The target was a DUF427 domain-containing protein, possibly a single domain of it: MAIAKWNGVVLAESESVKEIEGNLYFPPESVNKEYLRESDTRSTCPWKGLAHYFDIVVNGEDNNDAAWSYPEPKEAAKEITGHFAFWKGVEVIP

The starting antibody Fv, numbered sequentially along each chain, with H: and L: marking heavy and light residues and target residues unprefixed, was: VH: EVQLVESGGGLVQPGGSLRLSCAASGLTLSRFMMRWVRQAPGKGLEWVSLIYPDGSTYYADSVKGRFIISRHNSKNILYLQMNSLRAEDTAVYFCARDRQHFNLDVWGQGTAVTVSA VL: DIQLTQSPSFLSASVGDRVTITCRASQGININTAWYQQKPGRAPKLLIYAIDSLQSGVPSRFSGSGSGTVFTLTISSLQPEDFATYYCQQKDDPTLTFGQGTKLEIK

Co-folded model of the target and the binder:
Amino acid sequence: MAIAKWNGVVLAESESVKEIEGNLYFPPESVNKEYLRESDTRSTCPWKGLAHYFDIVVNGEDNNDAAWSYPEPKEAAKEITGHFAFWKGVEVIP
Amino acid sequence: EVQLVESGGGLVQPGGSLRLSCAASGLTLSRFMMRWVRQAPGKGLEWVSLIYPDGSTYYADSVKGRFIISRHNSKNILYLQMNSLRAEDTAVYFCARDRQHFNLDVWGQGTAVTVSA
Amino acid sequence: DIQLTQSPSFLSASVGDRVTITCRASQGININTAWYQQKPGRAPKLLIYAIDSLQSGVPSRFSGSGSGTVFTLTISSLQPEDFATYYCQQKDDPTLTFGQGTKLEIK
């Protein structure tokens, strides 16, 4: 059971995470999207594709660009389509 | 404990070849982006090459066509085959783990390559 | 490709001083920035990633900030072990670009 937590709340919890490049990717249905706000930040990975970023907002505090997801990944990364990964101080417990 | 240990450096004449090795322990190389970065004597850091988990490879323009990055998954060793070496390739060569957004969080101690007549 | 220019290239300071090193990106900064510390004869060590996030095990006297085309490394109170060369880096995968380095020496 993997858990992602920040600022006193659980952002995601799943037994079905995928691990790629040392990052845990949480299934879209396991993520509490009420705490996420889509950002205009983008990045491109040559083998995974275009990443979308999200701010985490909890109790009026923002952690900008602290989550990312590949909504339309390249073929080699299709297993993480729509999954979320977390960084920037989010506690990720495998 | 995560460690990267480079070897295979040495003295070589211009036009020669060397193969560098980077042995990994405490991590599985094929699960990470892996890079070679070099540092000429008294100079800064210069990226050389990258291999992704899916096996795709990329190179800095200064080495493209001459250097080949590869890995042996079961031995957990990263390689850099350096061909057609030039004086400007003289440097300490580091291998490093790239955790994508966390950047280069584990480095080897480097292996020295000297290219001179 | 992005060029990174560090300033200053050389800095002399005393133990206890607050110092700031600046990195200017030719095309603007992105989320994939880093700062490294390197001592003579040693490999670089990651200090800061994602503009302002501390790598595990790095003392809290190190901090980062940045926006637009400029990002900075600040050491709030220099310690003897902080005298080293510092490199900024920005990543546009597959490419990495490093700044030319800042040598920080004891005054």

All structures and effects on binding described here, however plausible, were predicted and not measured.

The first design carried L:Asp93→Ser in CDR-L3, where the aspartate had no stable contact with the target. The modelled interface was about as good as before. Serine rested against Pro46, apparently to little effect, and the starting antibody remained the template, the best design so far and the basis for the next swap.

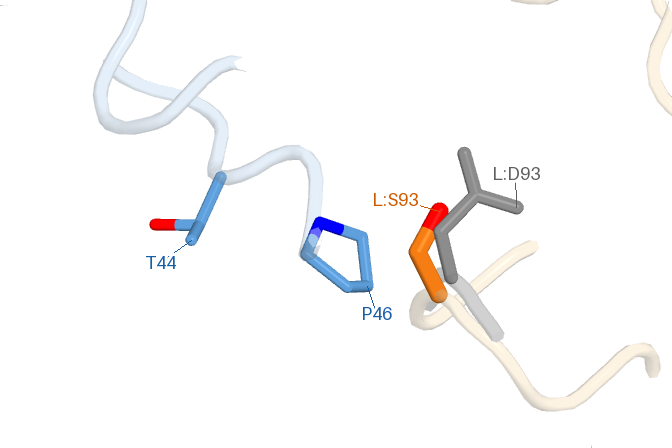
L:Asp93→Ser, with the old side chain in gray, the new one in orange, and target residues Thr44 and Pro46 in blue. Each close-up shows one of several predicted models, with close polar atoms joined by dashes; the discussion ignores those that don't recur across predictions.

In CDR-H3, H:Gln100→Tyr replaced a glutamine that hydrogen-bonded to Lys48 and Tyr70. The modelled interface improved, and this design became the template. Tyrosine gave up those bonds and lay against Cys45, suggesting that packing a ring on this target loop was worth more than the polar contacts.

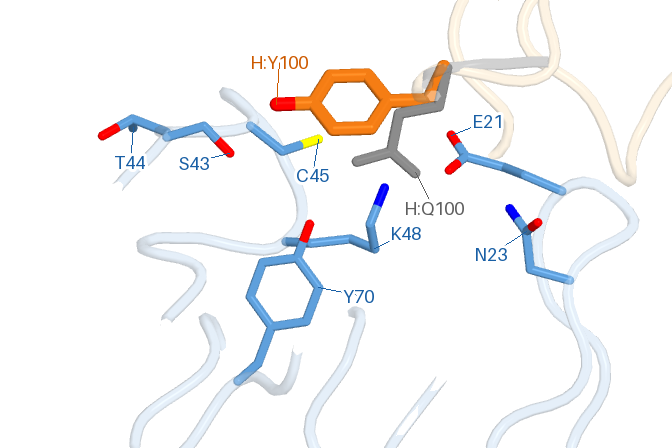
H:Gln100→Tyr, shown with Cys45, Lys48 and Tyr70.

H:Tyr100→Pro then removed the aromatic ring from Cys45. By the score, the design was level with the template, which was retained. Proline packed against Glu21 and formed a backbone hydrogen bond to Asn23, so a different ring may have compensated through different contacts.

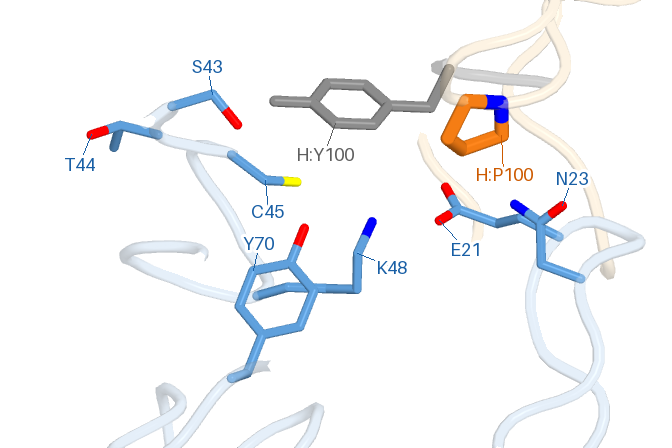
H:Tyr100→Pro, shown with Glu21, Asn23 and Cys45.

The swap H:His101→Leu changed a CDR-H3 histidine that sat among Tyr53, Trp68 and Trp87 and hydrogen-bonded to Tyr53. It was predicted to be harmless but was not adopted. Leucine still touched Tyr53 and Trp87. H:Tyr100 gained a hydrogen bond to the Cys45 backbone, perhaps offsetting the lost histidine bond and lost light-chain packing on Tyr53 and Lys88.

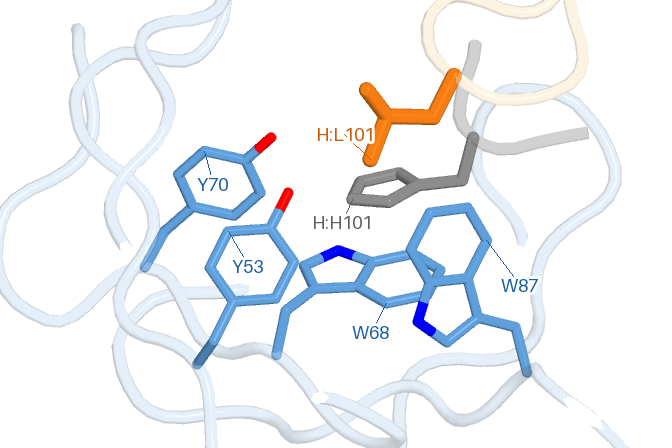
H:His101→Leu among Tyr53, Trp68, Tyr70 and Trp87.

Next along the loop, H:Phe102→Met exchanged a ring that leaned on Trp87. The modelled interface neither improved nor deteriorated, and the template stood. Methionine also reached Trp87, probably supplying a comparable hydrophobic surface.

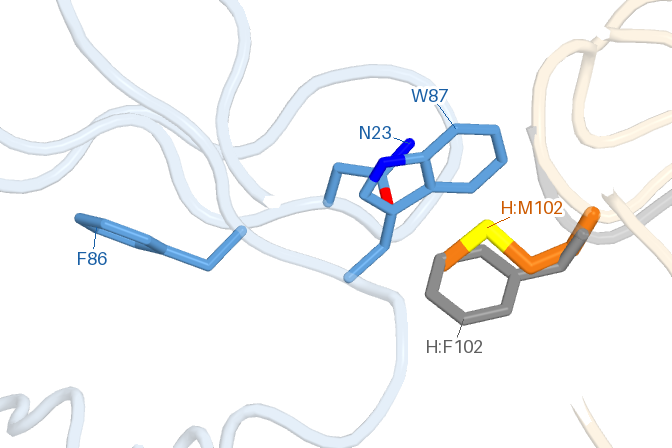
H:Phe102→Met beside Asn23, Phe86 and Trp87.

In CDR-H2, H:Tyr52→Asp put a short acidic residue in place of a ring that contacted Pro46 and Trp47. This design was far superior by the score and became the template. Aspartate touched only Trp47, but H:Met33 now packed against Pro46 and H:Tyr100 against Thr44, while L:Ala50 lost its packing on Lys88. Removing bulk may have let the target loop settle more closely against the heavy chain.

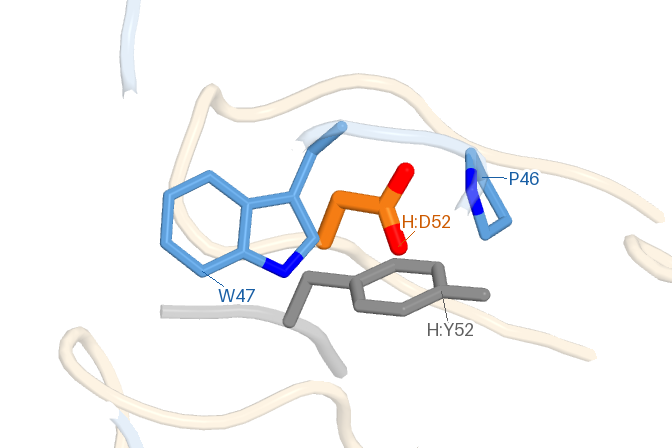
H:Tyr52→Asp beside Pro46 and Trp47.

H:Phe102→Tyr added a hydroxyl to the ring lying against Trp87. The swap was predicted to be neutral and was left out. Tyrosine kept the same packing, and its hydroxyl apparently found no partner on the target.

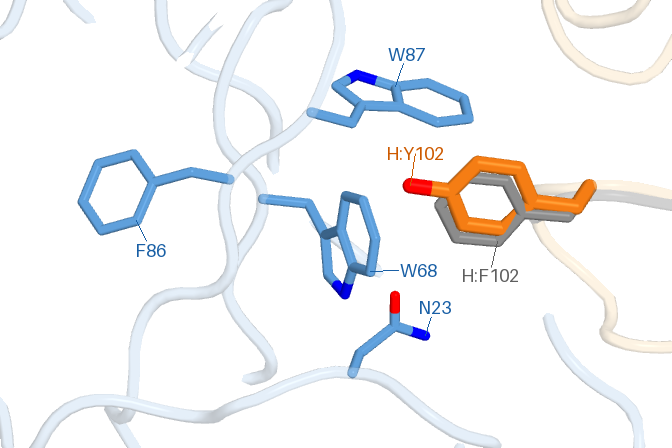
H:Phe102→Tyr, shown with Asn23, Trp68 and Trp87.

With H:His101→Tyr, a larger ring replaced the histidine that bonded to Tyr53 and nestled against it, Trp68 and Trp87. The modelled interface deteriorated, so histidine stayed. Tyrosine kept those packing partners and hydrogen-bonded to Trp68 and Tyr70 instead, and the contacts alone did not explain the decline. Since leucine had been tolerated, the aromatic pocket may have had a size limit.

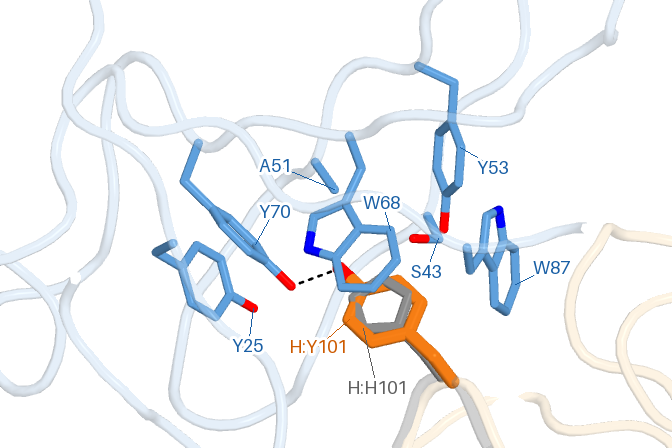
H:His101→Tyr among Tyr53, Trp68, Tyr70 and Trp87.

H:Tyr58→Trp enlarged a CDR-H2 side chain that rested on Pro46. The design was equivalent by the score, and the template was unchanged. Tryptophan met the same proline and nothing else, so its extra surface probably went unused.

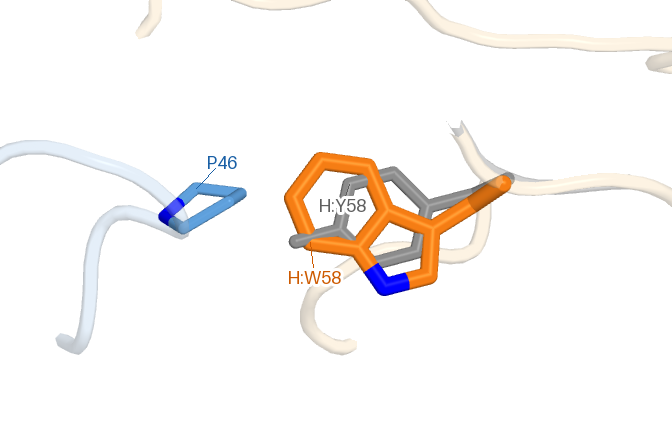
H:Tyr58→Trp next to Pro46.

H:Tyr100→Glu replaced a ring that by then lay along Thr44, Cys45 and Pro46, hydrogen-bonding to Ser43 and the backbone of Thr44 and Cys45. The swap was predicted to be harmful and was discarded. Glutamate formed a salt bridge with Lys48 and a hydrogen bond to Tyr70, but came close to the like-charged Glu21. As with glutamine, these polar contacts seemed a poor substitute for ring packing, and repulsion may have added to the cost.

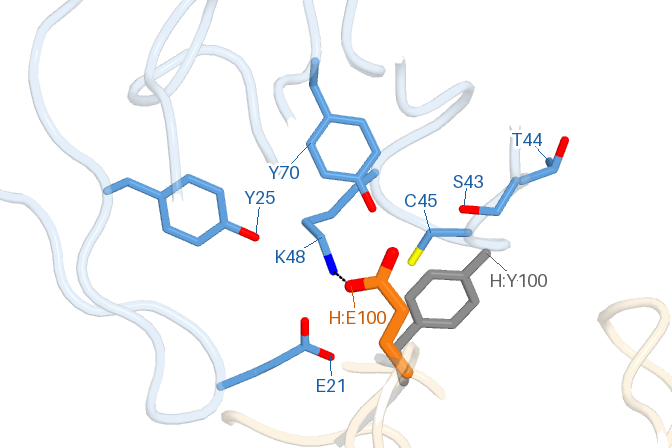
H:Tyr100→Glu, shown with Glu21, Ser43, Cys45, Lys48 and Tyr70.

In the design carrying H:Phe102→Gln, an amide replaced the ring that contacted Trp87. The modelled interface improved, and the swap entered the template. Glutamine hydrogen-bonded to Asn23, and H:Arg99 gained packing against Gly22. Phenylalanine, methionine and tyrosine had all lacked the Asn23 bond, making it a likely source of the gain.

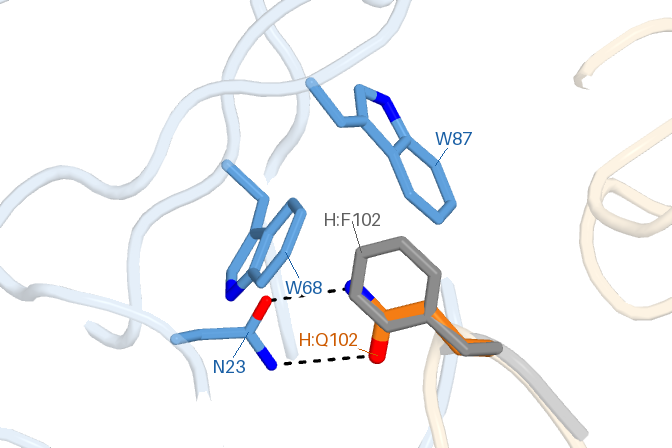
H:Phe102→Gln beside Asn23, Trp68 and Trp87.

H:Arg99→Phe altered a CDR-H3 arginine that touched Gly22 and hydrogen-bonded to the backbone of Glu21 and Gly22. By the score the design was far inferior, and arginine was kept. Phenylalanine packed against both residues, but its side chain could not donate hydrogen bonds. H:Tyr100 also lost packing on Thr44 and Pro46, suggesting that the arginine had helped to anchor CDR-H3.

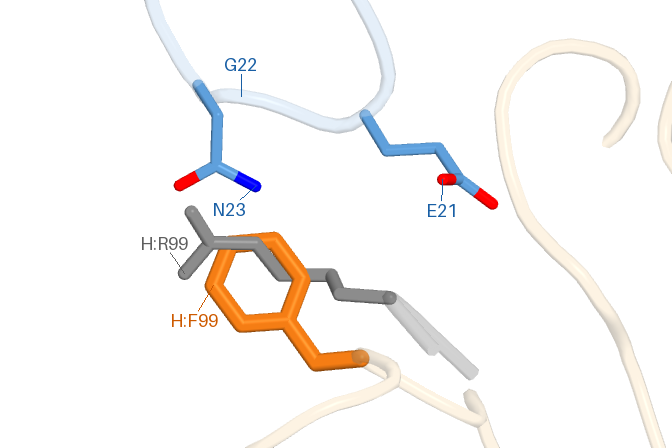
H:Arg99→Phe beside Glu21, Gly22 and Asn23.

The adjacent swap H:Asp98→Tyr replaced a residue that only grazed Glu21. The modelled interface deteriorated sharply, and the template stood. Tyrosine found no lasting target contact, and although some packing appeared elsewhere, H:Tyr58 left Pro46 and H:Tyr100 lost its bond to Ser43. The aspartate may have acted indirectly, by supporting the shape of CDR-H3.

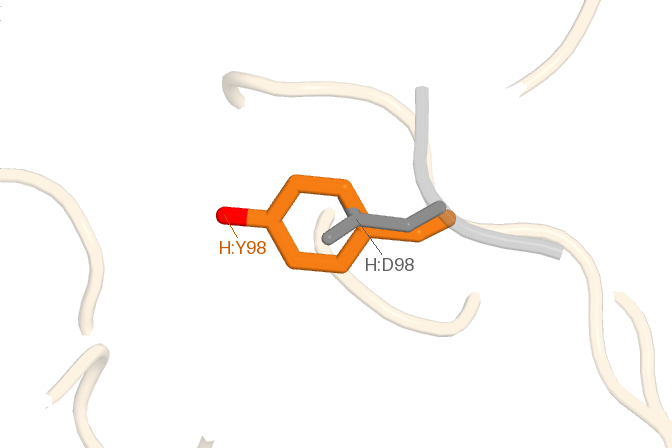
H:Asp98→Tyr, with no target residue near enough to be drawn.

In CDR-L1, L:Asn32→Tyr enlarged a residue in marginal contact with Ser43 and Tyr53. The design was inferior by the score and was set aside. Tyrosine hydrogen-bonded to both, but H:His101 lost the bonds it had by then formed with Trp68 and Tyr70, and L:Ser53 lost its bond to Lys88. The new contacts apparently came at the expense of more useful ones.

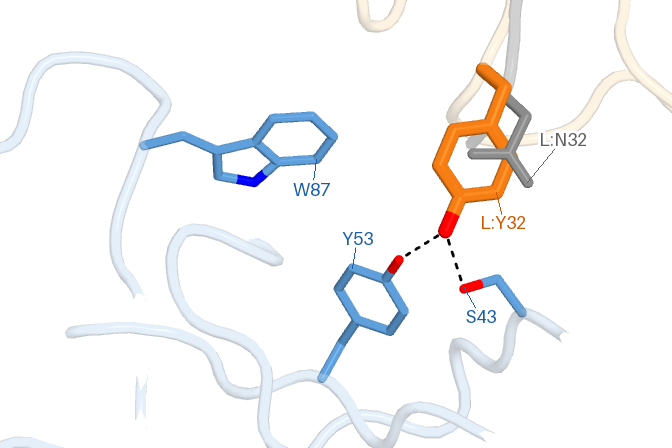
L:Asn32→Tyr, shown with Ser43, Tyr53 and Trp87.

H:Asp52→Tyr restored the starting residue where aspartate touched Trp47. The swap was predicted to be strongly harmful, so aspartate remained. Tyrosine again contacted Pro46 and Trp47, while H:Met33, H:Tyr58 and H:Tyr100 all lost their packing on Pro46. This supported the idea that a large ring here kept the target loop from its other partners.

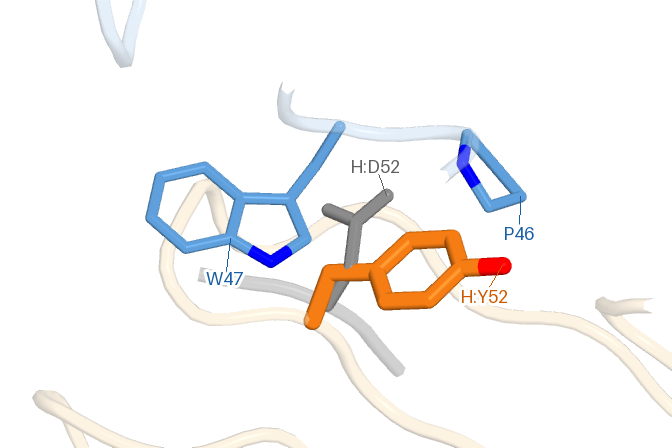
H:Asp52→Tyr beside Pro46 and Trp47.

L:Asp93→Ile introduced a hydrophobic side chain where the aspartate had come to rest against Pro46. The modelled interface held about steady, and the swap was not carried forward. Isoleucine contacted both Thr44 and Pro46. Together with the serine result, this suggested a permissive position.

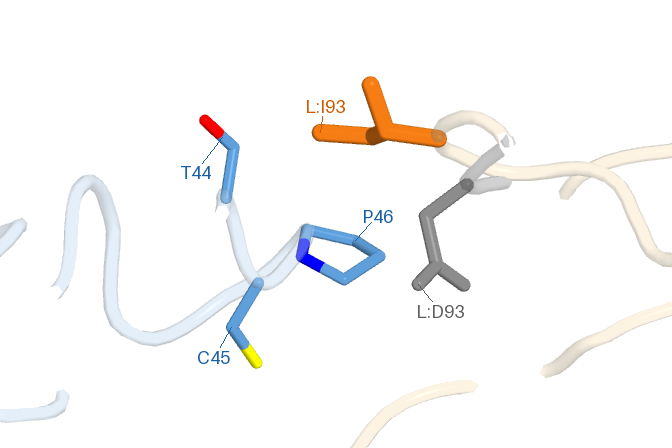
L:Asp93→Ile next to Thr44, Cys45 and Pro46.

H:Asp98→Trp placed an indole where the aspartate brushed Glu21. The design was far inferior by the score and was dropped. Tryptophan likewise scarcely reached Glu21, while H:His101 lost its bonds to Trp68 and Tyr70, and L:Ser53 its bond to Lys88. The effect again appeared to be indirect.

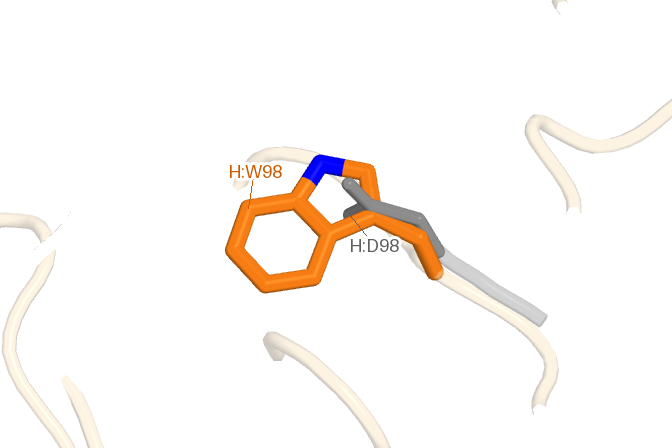
H:Asp98→Trp, with no target residue within drawing range.

H:Asp98→Ile exchanged the same aspartate, with its faint Glu21 contact, for a branched aliphatic residue. The modelled interface deteriorated markedly, leaving the template as it was. Isoleucine made no persistent target contact, H:Arg99 lost its bond to the Glu21 backbone, and H:Tyr100 disengaged from Thr44. Because this smaller replacement also fared badly, loss of the carboxylate was a likelier common cause than aromatic bulk.

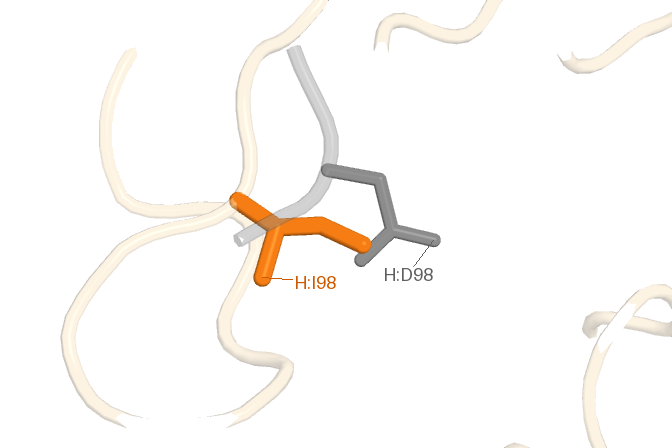
H:Asp98→Ile, with no target residue close enough to appear.

The best design overall combined H:Tyr52→Asp, H:Gln100→Tyr and H:Phe102→Gln, had a confidently predicted interface, and was far superior to the starting antibody by the score: VH: EVQLVESGGGLVQPGGSLRLSCAASGLTLSRFMMRWVRQAPGKGLEWVSLIDPDGSTYYADSVKGRFIISRHNSKNILYLQMNSLRAEDTAVYFCARDRYHQNLDVWGQGTAVTVSA VL: DIQLTQSPSFLSASVGDRVTITCRASQGININTAWYQQKPGRAPKLLIYAIDSLQSGVPSRFSGSGSGTVFTLTISSLQPEDFATYYCQQKDDPTLTFGQGTKLEIK

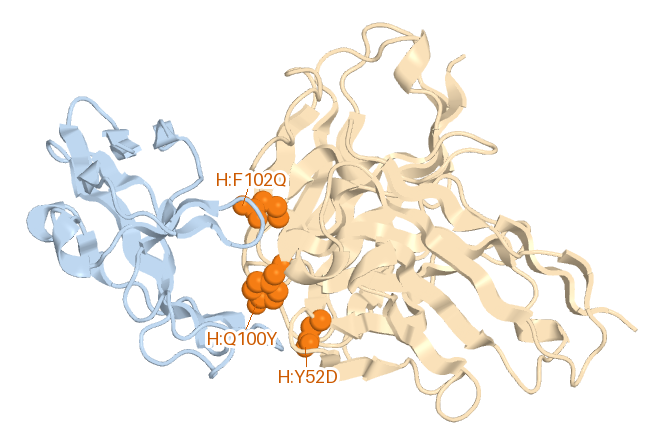
The final complex, with the target in pale blue, the antibody in pale orange and the side chains that differ from the start as orange spheres.

Taken together, the predictions favored an interface centred on CDR-H3. H:Arg99 donated hydrogen bonds to the backbone of Glu21 and Gly22, and H:Gln102 paired with Asn23, which served better than further packing on Trp87. H:Tyr100 covered the stretch from Ser43 to Pro46, although proline had matched it in an earlier template. The aromatic pocket of Tyr53, Trp68, Tyr70 and Trp87 suited a medium-sized residue, either H:His101 or, when tried, leucine.

Around Pro46 and Trp47, the predictions favored the small H:Asp52, which appeared to leave room for H:Met33, H:Tyr58 and H:Tyr100 to pack, though its size and charge were not tested separately. In the light chain, L:Ile31, L:Tyr49 and L:Ala50 covered Trp87, while L:Asp52 and L:Ser53 engaged Lys88 through a salt bridge and a hydrogen bond. These light-chain residues were never varied, so their individual worth remained unknown.

The predictions disfavored tyrosine at H:52, H:101 or L:32, glutamate at H:100, phenylalanine at H:99, and every replacement tried for H:Asp98, even though that residue hardly met the target. In these models, a side chain's effect on its neighbours often seemed to matter more than the contacts it made itself.